The target is a bacterial cyclase/dehydrase.

Target sequence: MRIEAPVERCFDLARCVEVHLLGTERTGEEAVGGVVTGLIGAGEWVRWRAKHLGVRQELTSRITGFERPAYFQDTMEEGAFRFMQHDHFFRTLADGATEMRDRFCFSAPVPVVGWIVERVFLRGYMERFLLRRNEILKEVAEGDGWRAVLGDRTALG

Starting nanobody, numbered sequentially along its chain: QLQLVESGGGLVQPGGSLRLSCEASGFTFGDEDDYWYRQAPGKQRELVAIITDDGYILYADSVKGRFTISRDNAKNTVYLQMNSLRPEDTAIYYCAKIPRSQLVPTPYWGKGTPVTVSS

This is the structural model for those sequences.
């Protein structure tokens, strides 16, 4: 995804709790533990509570890799998956815009036969969810919305 | 079908070195990022190193300066050079390939190679 904003702004918006919560009206998502406001940093964690597929669930995610402004990884410590890992890559393009890449990897918690249908459905659900979030991040980064959540913090470089 | 086979593990004394290899056989898409993970008994699998398809390299803080990831595309092999080994590096080491172009990819995992660092 191409974003018409500096790489540091995009990186910091992607780890901002308030930006994560934008566009989660349908799931009612809340940050209920760990870093509940502001920027999530190296080794820090957030416990998210949301309603997915009619069920209220919690997921604790920790930043397990961090190289500002190029990369961070969050990994599930506690939640419904057997394994969950989310890679975030950022690079500056030749014209000063940012290329942002996401990779969301997970494994289902249940036996093979039962999970094949749920995995296909859940994969499509997560893909749509992440695309929507990335579009919201793009809008915040390219407009003025980032000033309300970052102020001039990304200007420090 | 893509298979990943790790090799080069074993028993080594503290301060020693090992070179792990991850050979891919079967079909690859050509644009995969390559990962090394490790899992100690009773612990969660943790990231060790990444080399992206375009050559960007990342290390976990615990191994920076001691480990080096590299890739030989002609041999379909990814390496992990492990120097100055410590007892806390004892784990089963896994390689993984993750397609770059997919937002929600299915990782390809190796079977693992055990590494034991003890005196």
């Amino acid at each position: 995804m191409r974003i018409e904003a500096p790489v540091e702004r995009c990186f910091d918006l992607a780890r901002c709790v308030e930006v994560h919560l934008l566009g989660t009206e349908r799931t009612g998502e809340e940050a209920v533990g760990g870093v509940v406001t502001g920027l999530i940093g190296a080794g820090e964690w957030v416990r998210w509570r949301a309603k997915h597929l009619g069920v209220r669930q919690e997921l604790t995610s920790r930043i397990t890799g961090f190289e500002r402004p190029a990369y961070f990884q969050d990994t599930m410590e506690e939640g419904a998956f057997r394994f969950m890992q989310h890679d975030h890559f950022f690079r500056t393009l030749a014209d000063g815009a940012t290329e942002m890449r996401d990779r969301f990897c997970f494994s289902a918690p249940v036996p093979v036969v039962g999970w094949i249908v749920e995995r296909v459905f859940l994969r499509g659900y997560m893909e749509r969810f992440l695309l929507r979030r990335n579009e919201i991040l793009k809008e915040v980064a390219e407009g003025d919305g980032w000033r309300a959540v970052l102020g001039d913090r990304t200007a420090l470089g | 079908q893509l298979q990943l086979v790790e090799s080069g593990g074993g028993l080594v004394q503290p301060g020693g070195s090992l070179r792990l290899s991850c050979e891919a056989s079967g079909f690859t898409f050509g644009d995969e990022d390559d990962y090394w993970y490790r899992q100690a008994p009773g612990k969660q699998r943790e990231l060790v190193a990444i080399i992206t398809d375009d050559g960007y390299i990342l290390y976990a803080d615990s191994v920076k300066g001691r480990f080096t990831i590299s890739r030989d595309n002609a041999k379909n092999t990814v390496y992990l050079q492990m120097n100055s080994l410590r007892p806390e590096d004892t784990a089963i080491y896994y390689c993984a390939k993750i397609p770059r172009s997919q937002l929600v990819p299915t990782p390809y995992w190796g079977k693992g190679t055990p590494v034991t660092v003890s005196s």

All structures and binding outcomes here are computed predictions, not laboratory measurements.

Problem: Is Y56H/R100Q/L103F tolerated in the binder without loss of predicted affinity?

Solution: No, much of it is lost. In CDR3, R100 forms a salt bridge with target E99 and L103 nestles against the target helix at E127, L130 and L131, while Y56 in CDR2 only grazes the target. The candidate has no reliable pose, so we cannot apportion blame.

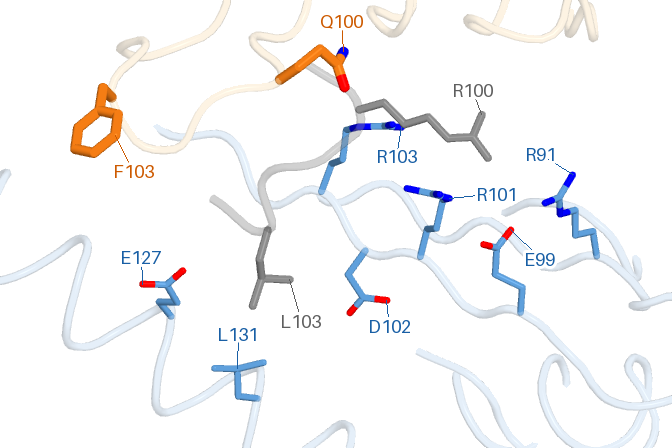
L103F and R100Q are overlaid on the earlier pose near target E99, R103 and L131, with old side chains gray, new ones orange and target residues blue. The close-ups each come from a single predicted structure, whose polar contacts are dashed; some don't hold up in repeat predictions, and the text doesn't count them.

Problem: Say we engineer Y56E alone into the binder. Gain, loss, or no real change?

Solution: A large predicted loss. Y56 merely brushes target E67 and A70, yet glutamate here leaves no convincing complex. Repulsion from target E67 is a plausible cause.

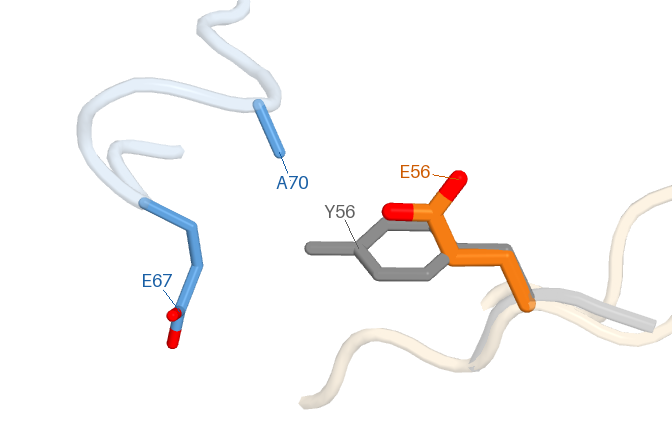
Y56E is overlaid on the earlier pose beside target E67 and A70.

Problem: Is L58E likely to harm binding?

Solution: Yes, the predicted harm is severe. L58 in CDR2 rests against target E67 and Y71, and the candidate cannot be placed reliably. Glutamate probably sacrifices hydrophobic contact while bringing two negative charges together.

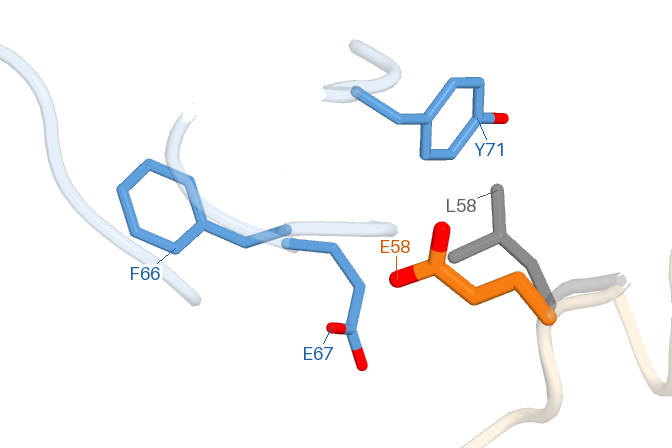
L58E is overlaid on the earlier pose beside target F66, E67 and Y71.

Problem: We need a binder at least as good as the running best. Does Y56F/L58N/L103N clear that bar?

Solution: Yes, it is predicted to match it, though the starting design stays. F56 settles against target A70 and Y71, and framework L47 reaches target Q73. N58 keeps only target Y71, while N103 loses the helix but retains its backbone hydrogen bond with target F104. Gains and losses may cancel.

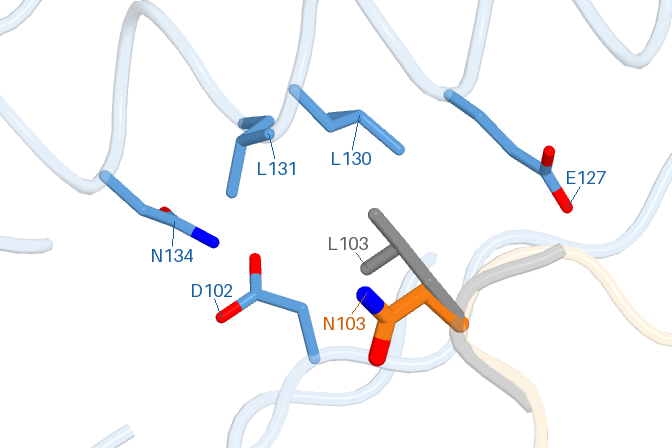
L103N appears with target D102, E127, L130 and L131.

Problem: Can you tell me whether binding gets worse or better with Y35K/R100Y/L103D?

Solution: Worse, the prediction says. Y35 in CDR1 hydrogen-bonds to target D87, and replacing L103 with aspartate would put an acid near target D102 and E127. Either change could hurt, but there is no trustworthy pose to consult.

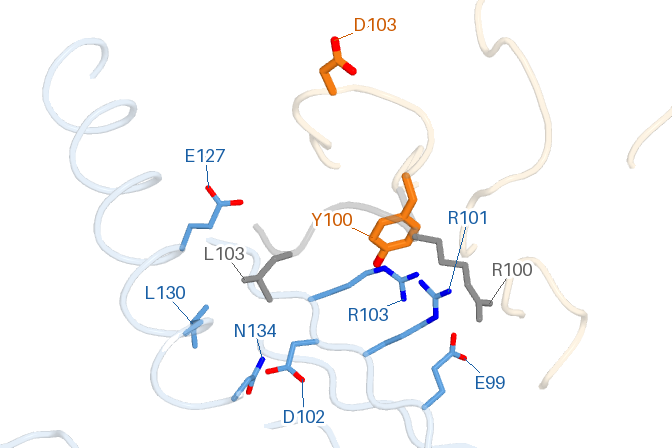
L103D and R100Y are overlaid on the earlier pose near target E99, D102 and E127.

Problem: Is the candidate with only R100Y worse at binding than the running best?

Solution: No, they are predicted to be comparable. R100 pairs with target E99 but also sits near the positive target residues R91, R101 and R103. Tyrosine hydrogen-bonds to that same glutamate and still leans on target R101, so relief from repulsion may offset the lost salt bridge.

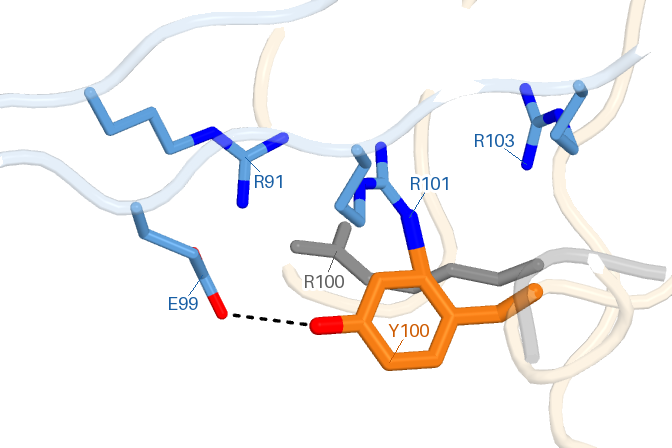
R100Y appears with target R91, E99, R101 and R103.

Problem: Is R100Y/P105E/T106D tolerated without loss of affinity?

Solution: Yes, predicted affinity even improves, and this becomes the running best. In CDR3, P105 lies against target R103 and C105, whereas E105, in a shifted pose, forms salt bridges with target R119 and R123. T106 hardly engages, but D106 hydrogen-bonds to target S107 and the backbone of target F106. These gains seem to outweigh Y100's scant contact and Y35's separation from target D87, though neither acid is tested alone.

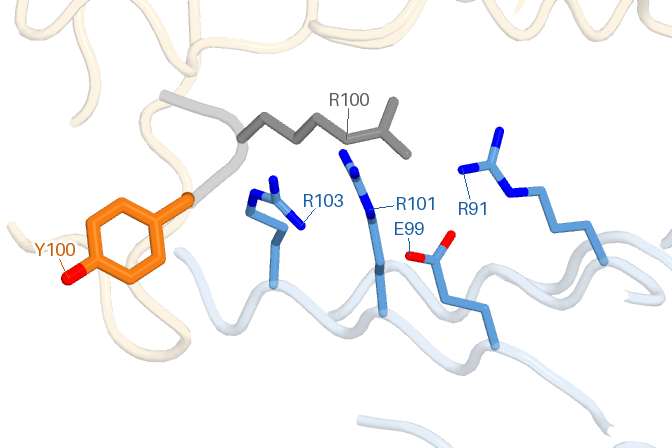
R100Y is shown in this candidate among target R91, E99, R101 and R103.

Problem: Say we build Y56S/E105Q/P107I into that design. Gain, loss, or no real change?

Solution: A heavy predicted loss. Glutamine removes the charge that pairs E105 with target R119 and R123. Also gone are the rings of Y56, now against target R91, and P107, against target F83 and C105. Without a dependable pose, their shares remain unknown.

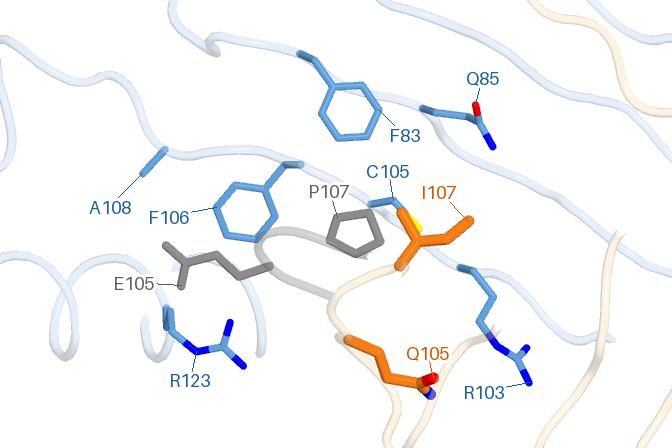
E105Q and P107I are overlaid on the earlier pose near target F83, C105 and R123.

Problem: Is I50T/D54N/Y100Q likely to be harmful?

Solution: Yes, binding is predicted to suffer greatly. In CDR2, T50 loses isoleucine's contact with target F89, and neutral N54 gives up the salt bridge to target R91. Q100 gains a hydrogen bond to target R101, apparently too little compensation.

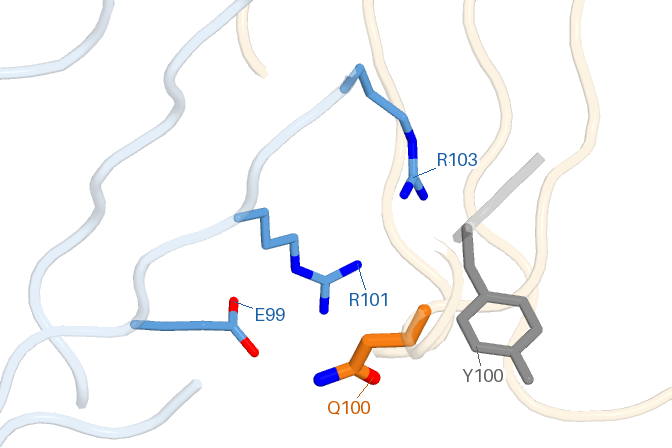
Y100Q appears with target E99, R101 and R103.

Problem: We want to at least match the running best. Does Y100D/Q102S/V104L manage that?

Solution: No, it falls far short in the prediction. Y100 makes little contact, but Q102 and V104 pair their backbones with the target strand carrying F104, and touch target L130 and C105 respectively. The substitutions may unsettle this CDR3 pairing, though no credible pose confirms it.

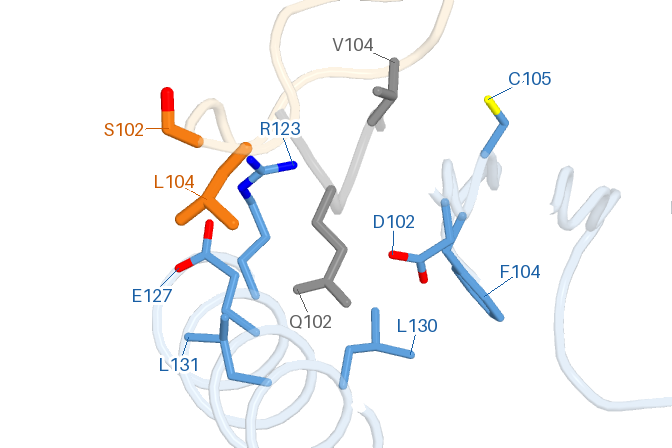
V104L and Q102S are overlaid on the earlier pose near target F104, C105 and L130.

Problem: Tell me, does binding get worse or better with Y56D/L103F/V104Q?

Solution: It is expected to get much worse. L103 fits between the target's strand at F104 and F106 and its helix around M126, where phenylalanine may be too bulky. V104 and Y56 also trade hydrophobic surface for polar groups. The candidate's placement is uncertain, so the cause stays open.

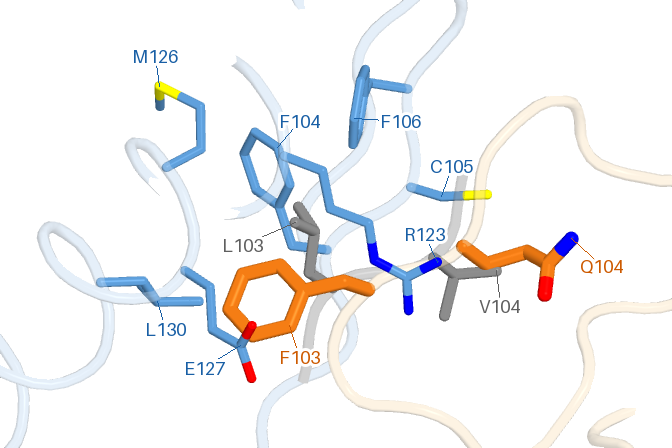
L103F and V104Q appear with target F104, C105, F106 and M126.

Problem: Is D54E/Y56D/Q102S worse at binding than the running best?

Solution: Yes, far worse as modelled. D54 and Y56 both meet target R91, and Q102 reaches target L130. Another acid near an arginine sounds attractive, but no well-defined complex emerges, perhaps because side-chain length and shape matter too.

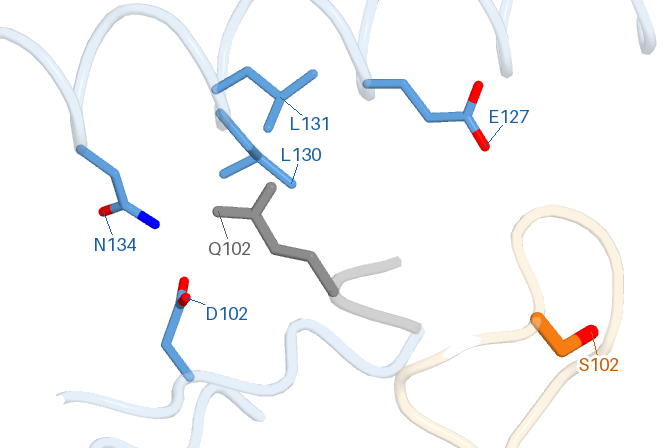
Q102S is overlaid on the earlier pose near target E127, L130 and L131.

Problem: Can the binder tolerate I50M/Y56D/D106W without losing affinity?

Solution: No, predicted affinity drops sharply. M50 keeps contact with target F89, and D56 even forms a salt bridge with target R91. However, bulky W106 loses the hydrogen bonds to target F106 and S107 and only skims target R119, while P99, E105 and P107 also shed contacts. A loosened CDR3 or the missing ring at binder position 56 could be responsible.

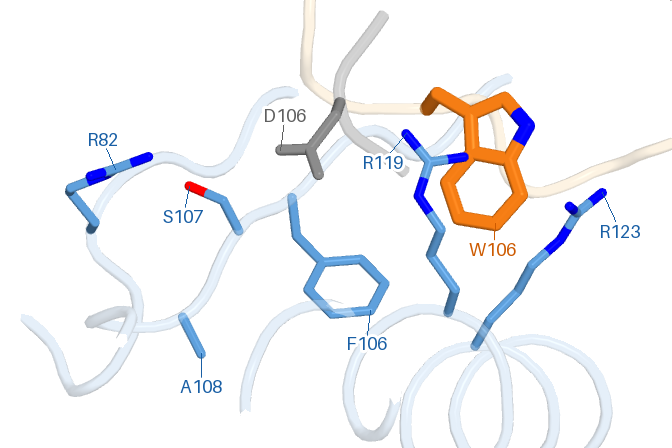
D106W appears with target F106, S107, R119 and R123.

Problem: Say we engineer D53Q/Y56F/L58F into CDR2. Gain, loss, or no real change?

Solution: A large predicted gain, making this the running best. The pose shifts: F56 lies on target A70, Y71 and F89 instead of R91, and F58 spreads over target G65, E67 and Y71. Y35 recovers target D87, while Q53 surrenders a salt bridge to target R101. Aromatic packing plausibly outweighs that loss, although no substitution is isolated.

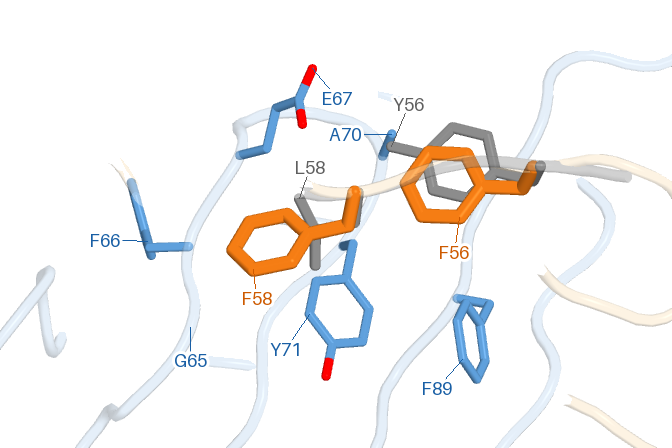
L58F and Y56F appear near target E67, A70, Y71 and F89, with the old binder overlaid on the new pose.

Problem: Is the reversal Y100R likely to harm binding?

Solution: No, it is predicted to help, and we carry it forward. Both side chains lean on target R101, but R100 adds a backbone hydrogen bond to target R103, which may outweigh the nearby like charge. Since the two residues are comparable in the starting design, the preference appears to depend on context.

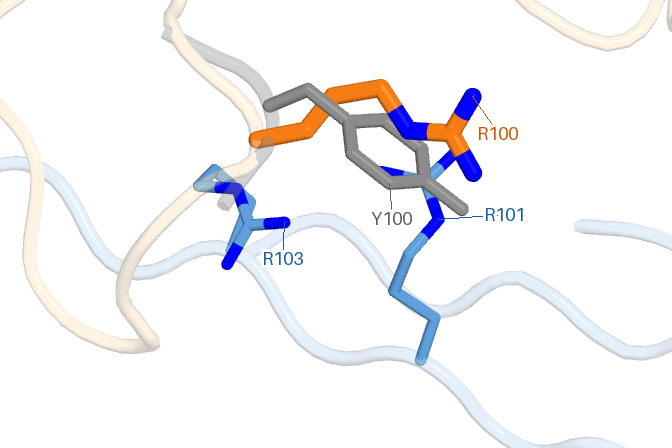
Y100R appears with target R101 and R103.

Problem: We again need something at least as good as the running best. Does Y35K clear the bar?

Solution: No, predicted binding falls far short. Lysine forms a salt bridge with target D87, but tyrosine offers that residue both a hydrogen bond and a ring to rest against. F58 also loses target F66, and I98 loses target C105. Charge pairing seems a poor replacement for this CDR1 ring's fit.

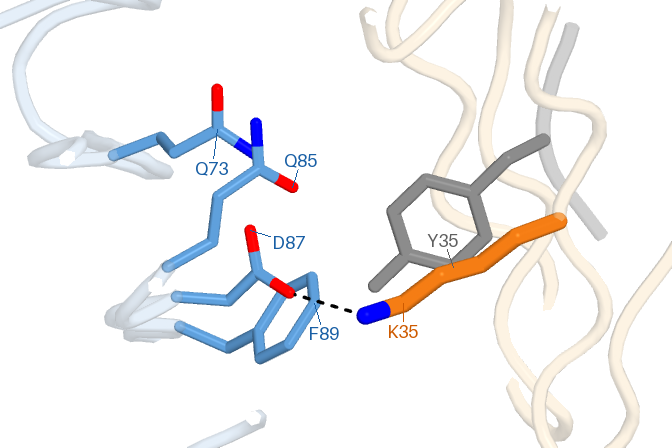
Y35K appears with target Q73, Q85, D87 and F89.

The best design overall carries D53Q/Y56F/L58F/P105E/T106D and is predicted to bind far better than the start: QLQLVESGGGLVQPGGSLRLSCEASGFTFGDEDDYWYRQAPGKQRELVAIITQDGFIFYADSVKGRFTISRDNAKNTVYLQMNSLRPEDTAIYYCAKIPRSQLVEDPYWGKGTPVTVSS

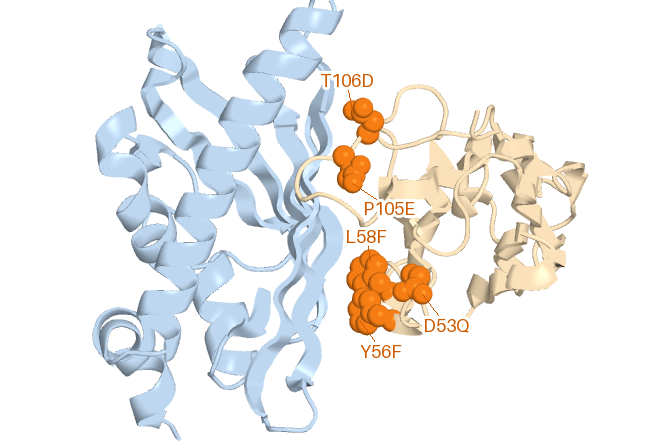
The final complex shows the target in pale blue and the binder in pale orange, with side chains that differ from the start as orange spheres.

So what does this target want? The predictions favor hydrophobic rings at binder positions 56 and 58, around target Y71. They also favor keeping Y35 against target D87 and, less certainly, hydrophobic I50 near those rings and acidic D54 beside target R91.

In CDR3, they favor R100, aliphatic L103 and V104 between the target's strand and helix, and backbone hydrogen bonds along target R103 and F104. The acidic pair E105 and D106 supplies a partner for target R119 and R123, a role that falls to D106 in the final design.

They disfavor acids at binder positions 56 and 58 and lysine at 35, with weaker evidence against phenylalanine at 103 and tryptophan at 106. Where a ring already fits, a new salt bridge is no assurance of better predicted binding.